Designing a minibinder against a bacterial nuclear transport factor 2 family protein

The target is a bacterial nuclear transport factor 2 family protein: MNAPHERDDAPLAAADAYFDAWRTNRPDDLADVLAPDVRVNGPLGRIDGADRYRAALARIFDLTDRLDLRRRWVEGDDVMTWFDLHPRGGDEPFPVASWLHVENGRVARVDVTFDVGRLLRAGDPRYSTDED

The starting minibinder is: SEPDLTPEQREIARRYPILVMLVRMFFIEENPEAEPSEPYVPGLSEEDQRILREMAEIARKIDAAAQ

Modelled complex:
Amino acid sequence: MNAPHERDDAPLAAADAYFDAWRTNRPDDLADVLAPDVRVNGPLGRIDGADRYRAALARIFDLTDRLDLRRRWVEGDDVMTWFDLHPRGGDEPFPVASWLHVENGRVARVDVTFDVGRLLRAGDPRYSTDED
Amino acid sequence: SEPDLTPEQREIARRYPILVMLVRMFFIEENPEAEPSEPYVPGLSEEDQRILREMAEIARKIDAAAQ
Repeated sequence: MNAPHERDDAPLAAADAYFDAWRTNRPDDLADVLAPDVRVNGPLGRIDGADRYRAALARIFDLTDRLDLRRRWVEGDDVMTWFDLHPRGGDEPFPVASWLHVENGRVARVDVTFDVGRLLRAGDPRYSTDED
Repeated sequence: SEPDLTPEQREIARRYPILVMLVRMFFIEENPEAEPSEPYVPGLSEEDQRILREMAEIARKIDAAAQ
């Protein structure tokens, strides 16, 4: 019986490597994880290209205390991960959903969503969340 | 050089370090061909939208000072 399916698990392996780089603050590991022409879409806009995205994520990694992965779904070449991002400095964590599309063993698209309004409220202790 | 932030901008940068970096990522540094438009997120209050616009100005100042 051949060792059959490391290639068949490529989407999960790519997603694991993506979040392991973040969790361990090793942005240089993303060079082997991201497709060179990766496309990233989020609530604030889009980024094209692995070098640009890796550089941007390195700044976010530096501000991350930890990630708590809550759920993951895998279907074909797509991996959806719902996680809480815990910022450094004790700021309140916030949920993020990331959809990774994997091609040829590399993350080719990232679609990410998070609640910008929640982030604004969490950073403003003088204006509690009792309305608006 | 150091960015020339207003007192309010300095406080916003202190309170929202991740969100300022996300605005910098999507609007200024990683999209250099983007027109100097304002960030817009549907559903935010007018005050929250104003704070986002200040973050874009902060990000422009950070980028200018770094490069």

All structures and effects described here are computed predictions, assessed at the binding interface rather than measured.

What happens when the binder takes the substitutions I18L and E30G in its second helix? I18 rests on target L63 and P87, and E30 on target I47. Predicted binding is greatly improved, and this variant becomes the parent for the next. L18 also reaches target I60 and F94, while G30 makes little contact. Leucine may fit this hydrophobic patch better, but removing the glutamate could matter too.

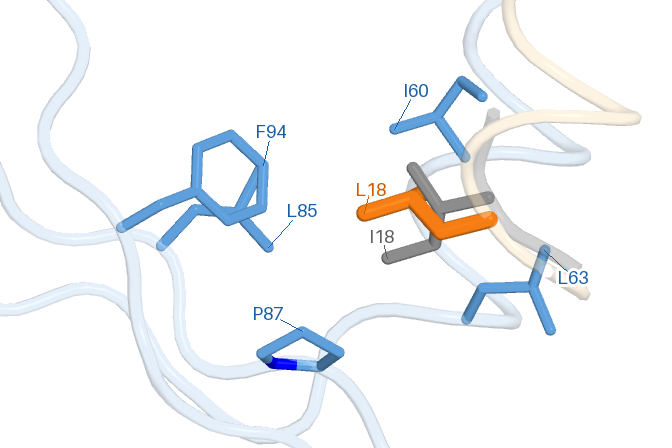
I18L near target I60, L63, P87 and F94, with the old side chain gray, the new one orange and target residues blue. These views use one predicted model apiece and draw its polar contacts as dashes; some don't hold up in repeat predictions, and the text doesn't count them.

How do F26R and E29K fare? Binder F26 lies along target G42 and L44 through I47, and E29 forms a salt bridge with target R59. The pair is predicted to be very damaging. R26 hydrogen bonds to the target's L44 backbone but covers less of that stretch, and K29 loses the bridge. Lost aromatic packing and the charge reversal probably both contribute.

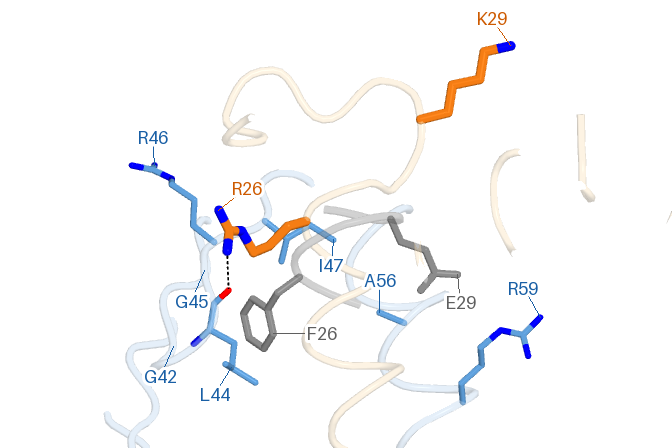
F26R and E29K near target L44, G45, I47 and R59.

What about M21E and M55I? Binder M21 touches target R59 and L63, while M55, in the third helix, only grazes target L120. This variant is superior by the score and becomes the parent. E21 keeps methionine's contacts and adds a salt bridge to R59. Since I55 remains peripheral, that charge pairing is the likelier cause, though it is not tested alone.

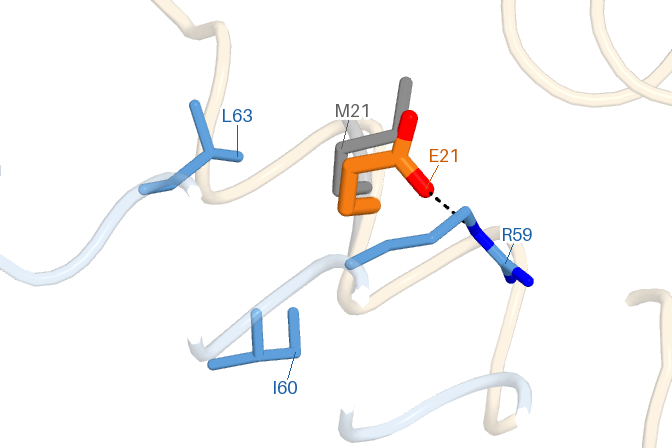
M21E beside target R59, I60 and L63.

How does the interface respond to L19M and M25W? Binder L19 meets target L119 and L120, and M25 nestles among target I47, Y53, A56, L57 and I60. Predicted binding is sharply reduced. M19 adds contacts with target L44 and V116, but W25 lies against A55, A56 and R59, suggesting that tryptophan is too bulky for methionine's pocket.

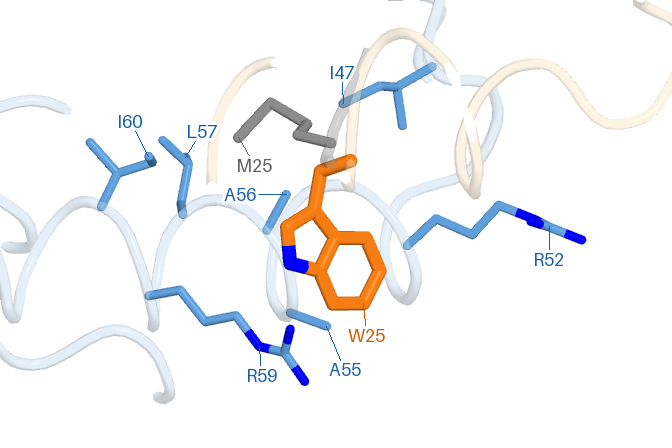
M25W with target I47, A55, A56, L57, R59 and I60.

What do Y16M and F26N do? Binder Y16, in a loop, touches target L120 and G123 and hydrogen bonds to the backbone of L120 and D124, while F26 spans target V40, G42 and L44 through I47. The variant is inferior by the score. M16 retains only G123, and N26 only L44 and G45, so thinner packing at either site could be responsible.

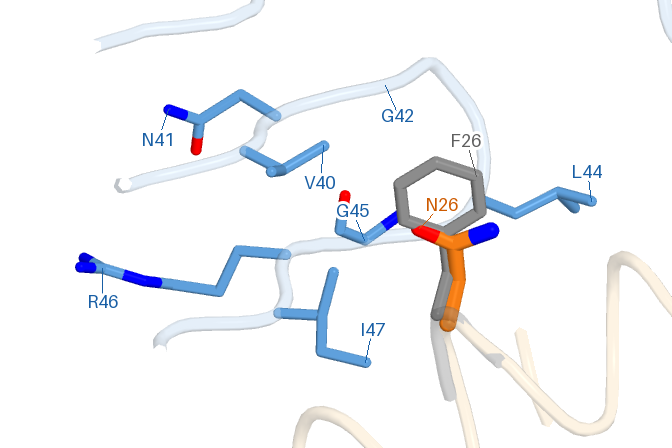
F26N near target V40, G42, L44, G45 and I47.

Do E29D and I51Y make a difference? Binder E29 pairs with target R59, and I51 leans on target L120. Predicted binding is essentially unchanged, so the parent stays. D29 keeps the salt bridge and adds a backbone hydrogen bond with target R52, while Y51 still meets L120. Both replacements seem able to do the existing jobs.

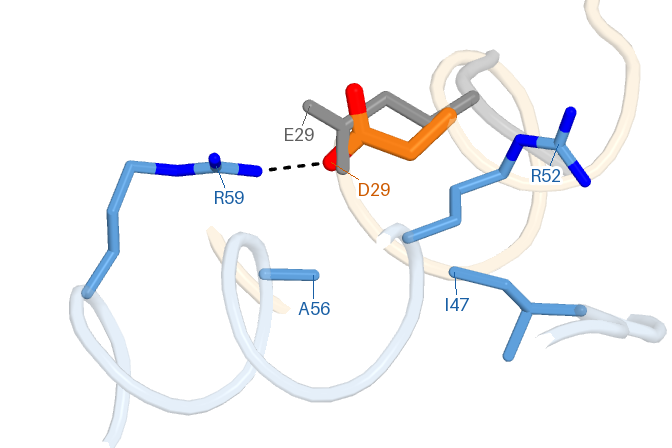
E29D with target I47, R52, A56 and R59.

What follows from E21I and L22Y? Binder E21 bridges to target R59, and L22 sits against target I60 and F114. Together they are predicted to be harmful. I21 gains contact with I60 but cannot pair with the arginine, while Y22 keeps leucine's partners. The missing charge is a plausible cause, although tyrosine's hydroxyl may also suit its nonpolar surroundings poorly.

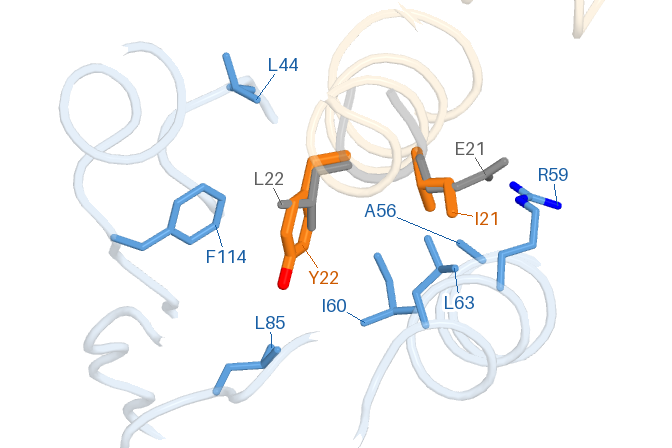
L22Y and E21I near target R59, I60, L63 and F114.

What if the binder carries E21R and F26E? E21 offsets the charge of target R59, and F26 covers the target surface around G42 and G45. This variant is far inferior by the score. R21 puts a positive charge beside R59, and E26 loses target V40 and I47 despite hydrogen bonding to the nearby backbone. Repulsion and the absent ring are both likely costs.

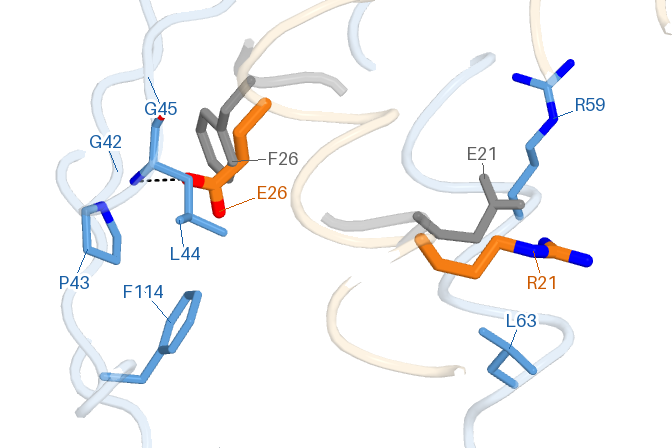
F26E and E21R with target G42, L44, G45, R59 and L63.

How do R15L and F26W compare with the parent? Binder R15, in the first helix, touches target P125, while F26 occupies the glycine-rich stretch. The substitutions are predicted to be tolerated, with no clear gain, and are not kept. W26 extends to target N41, P43, V112 and F114, while L15 loses P125. A larger ring evidently fits the model, though the two effects might cancel.

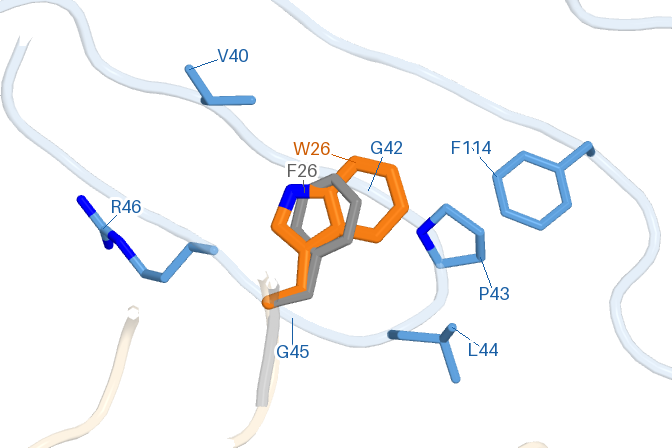
F26W against target V40, G42, P43, L44 and F114.

What is the effect of Y16F with F27R? Binder Y16 hydrogen bonds to the target backbone at L120 and D124, and F27 just brushes target L44. Predicted binding is reduced. F16 keeps the packing but loses those bonds, and R27 bonds to the backbone of target L44. Either the missing hydroxyl or a new charge beside a hydrophobic residue could be the cost.

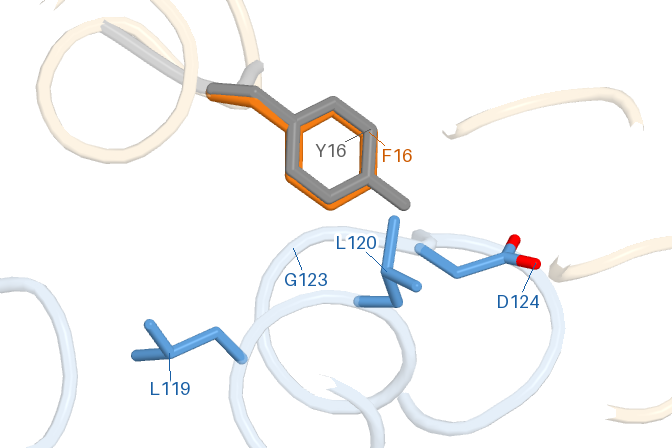
Y16F beside target L119, L120, G123 and D124.

And two valines, Y16V and L19V? Binder Y16 and L19 both contact target L120, with L19 also touching L119. The pair is predicted to be harmless, though it does not replace the parent. V16 meets target A122 and G123 without tyrosine's hydrogen bonds, and V19 keeps only L119. New contacts elsewhere, including binder P17 with target L63, may compensate, but the tyrosine appears dispensable here.

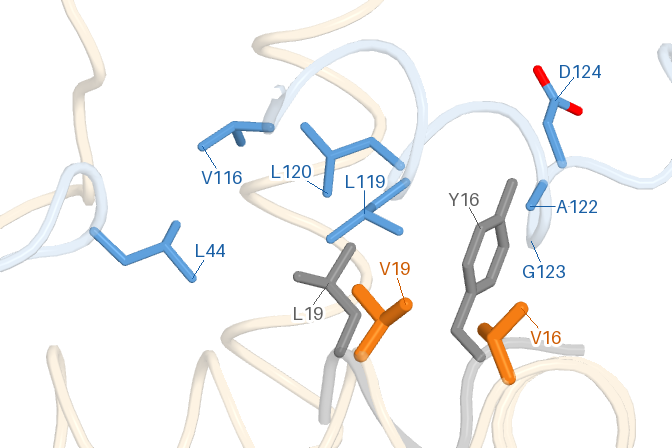
Y16V and L19V near target L119, L120, A122 and G123.

Where do Y16I and E21L leave the design? Binder Y16 bonds to the target backbone, and E21 pairs with target R59. The result is inferior by the score. I16 touches only target G123, and L21 packs against R59, I60 and L63 with no salt bridge. Given the tolerance for V16, the lost charge is the more consistent explanation.

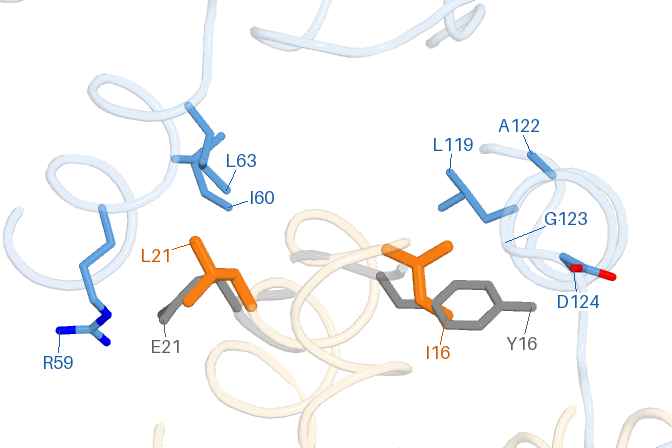
Y16I and E21L with target R59, I60, L63 and G123.

What comes of Y16Q and G30Y? Binder Y16 lies on target L120 and G123, while G30 scarcely reaches target R46 and I47. The combination is predicted to be damaging. Q16 hydrogen bonds to the target backbone at L119 and L120, and Y30 to R46. Those bonds do not explain the decline, but packing lost elsewhere, such as binder L18 against target L63, might.

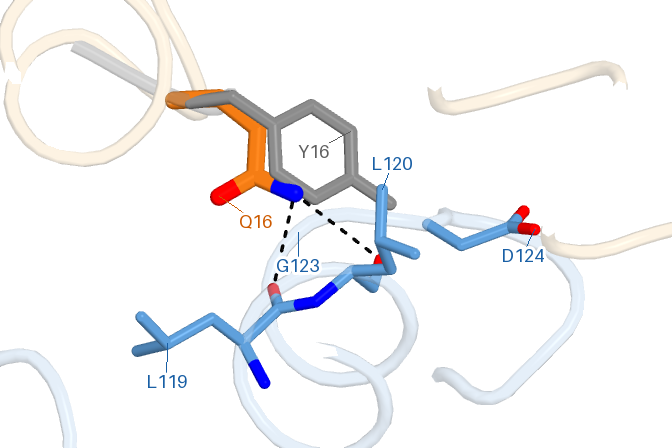
Y16Q beside target L119, L120, G123 and D124.

How do P39L and I51K play out? Binder P39, in a loop, has no lasting contact with the target, and I51 rests on target L120. They are predicted to be advantageous, and the variant becomes the parent. L39 only skims target L44, and K51 keeps the L120 contact. Lysine may suit the nearby acidic target D124, but no salt bridge appears, so the contacts leave the gain largely unexplained.

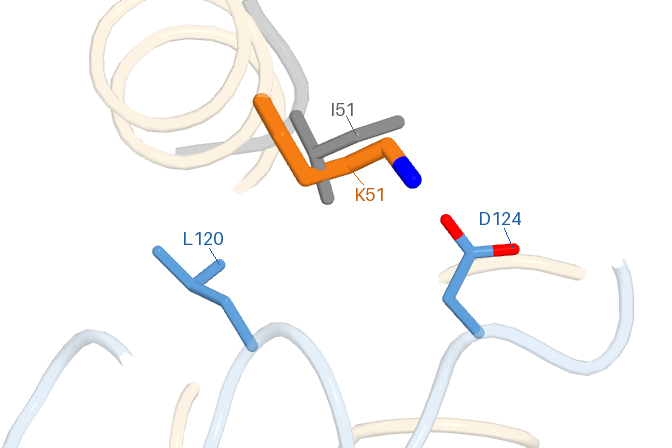
I51K near target L120 and D124.

Do L18I and E47G shift the prediction? Binder L18 touches target I60, L63, P87 and F94, and E47 sits near the like charge of target D124. Predicted binding is about unchanged, and the parent is retained. I18 loses I60, while G47 removes the possible repulsion. These effects may offset each other, or the choice between leucine and isoleucine may matter little.

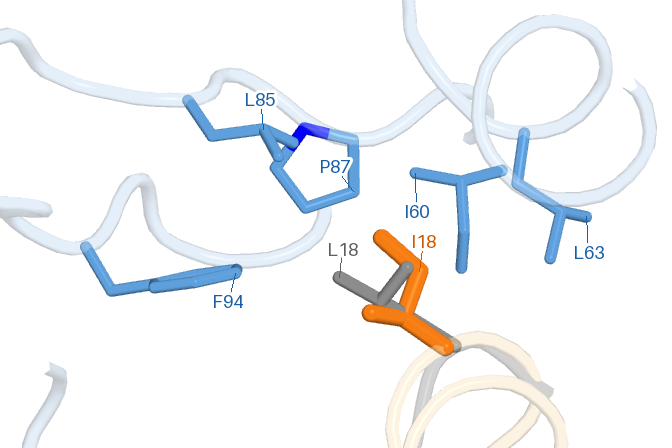
L18I among target I60, L63, P87 and F94.

What happens with P17Y and V23I? Binder P17 contacts target L63, and V23 contacts target L44. The variant is roughly level by the score and is not carried forward. Both contacts persist, and Y17 adds hydrogen bonds to target D91 and the R88 backbone. Binder L18 meanwhile loses target I60 and P87, which may cancel any benefit.

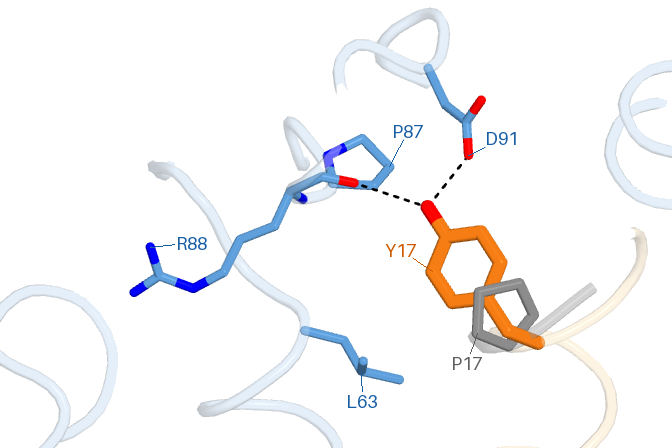
P17Y with target L63, P87, R88 and D91.

How does the binder take L19E and R24L? Its L19 lies against target L119 and L120, and R24 touches target R59 despite their shared charge. Predicted binding is greatly reduced. E19 keeps only L119, L24 hardly meets R59, and binder Y16 loses its hold on L120. Because the valine variant gives up L120 contacts harmlessly, a charge in this hydrophobic patch is the likelier problem, though R24L may contribute.

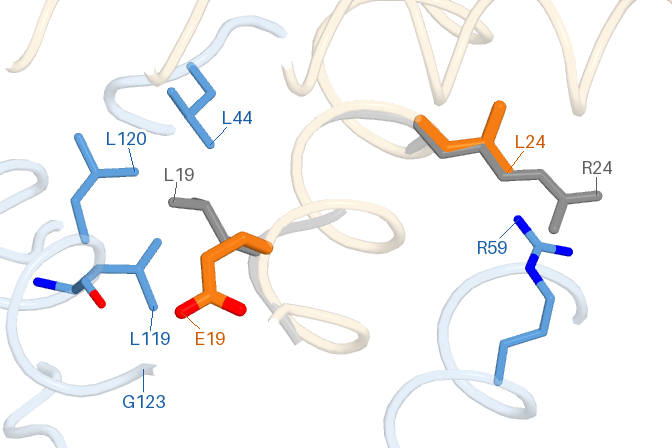
L19E and R24L near target R59, L119 and L120.

The best design overall carries I18L, M21E, E30G, P39L, I51K and M55I. It is far superior to the start by the score, and its interface is predicted with confidence.

Its sequence is: SEPDLTPEQREIARRYPLLVELVRMFFIEGNPEAEPSELYVPGLSEEDQRKLREIAEIARKIDAAAQ

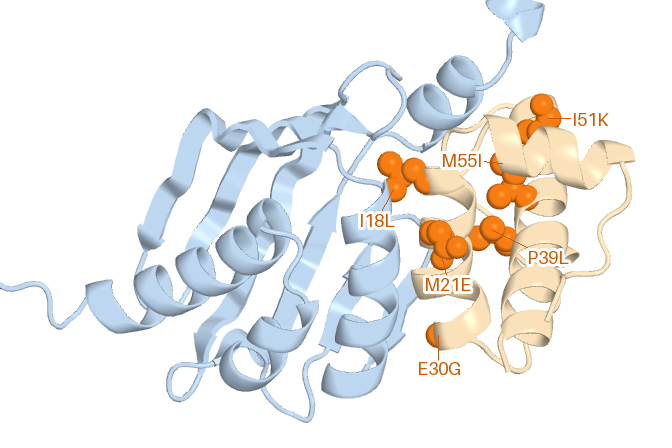
The final complex, with the target pale blue, the binder pale orange and side chains that differ from the start as orange spheres.

Against this target, the predictions favor a binder whose second helix presents a hydrophobic face with acidic residues alongside. Since substitutions come in pairs, each positional preference is an inference. The face works with leucine or isoleucine at 18 against target L63 and F94, a nonpolar residue at 19 against L119, leucine at 22 against I60 and F114, methionine at 25 between I47 and I60, and phenylalanine or tryptophan at 26 over G42 and G45. Glutamate at binder position 21 and either acid at 29 complement target R59.

Around that core, the best-ranked binder has tyrosine at 16, glycine at 30 and lysine at 51, although 16 and 51 accept some alternatives. The predictions argue against positive charge at 21 or 29, an acid at 19, tryptophan at 25, and polar or charged replacements for the ring at 26. They also show little reward for extra hydrogen bonds when hydrophobic packing is lost in exchange.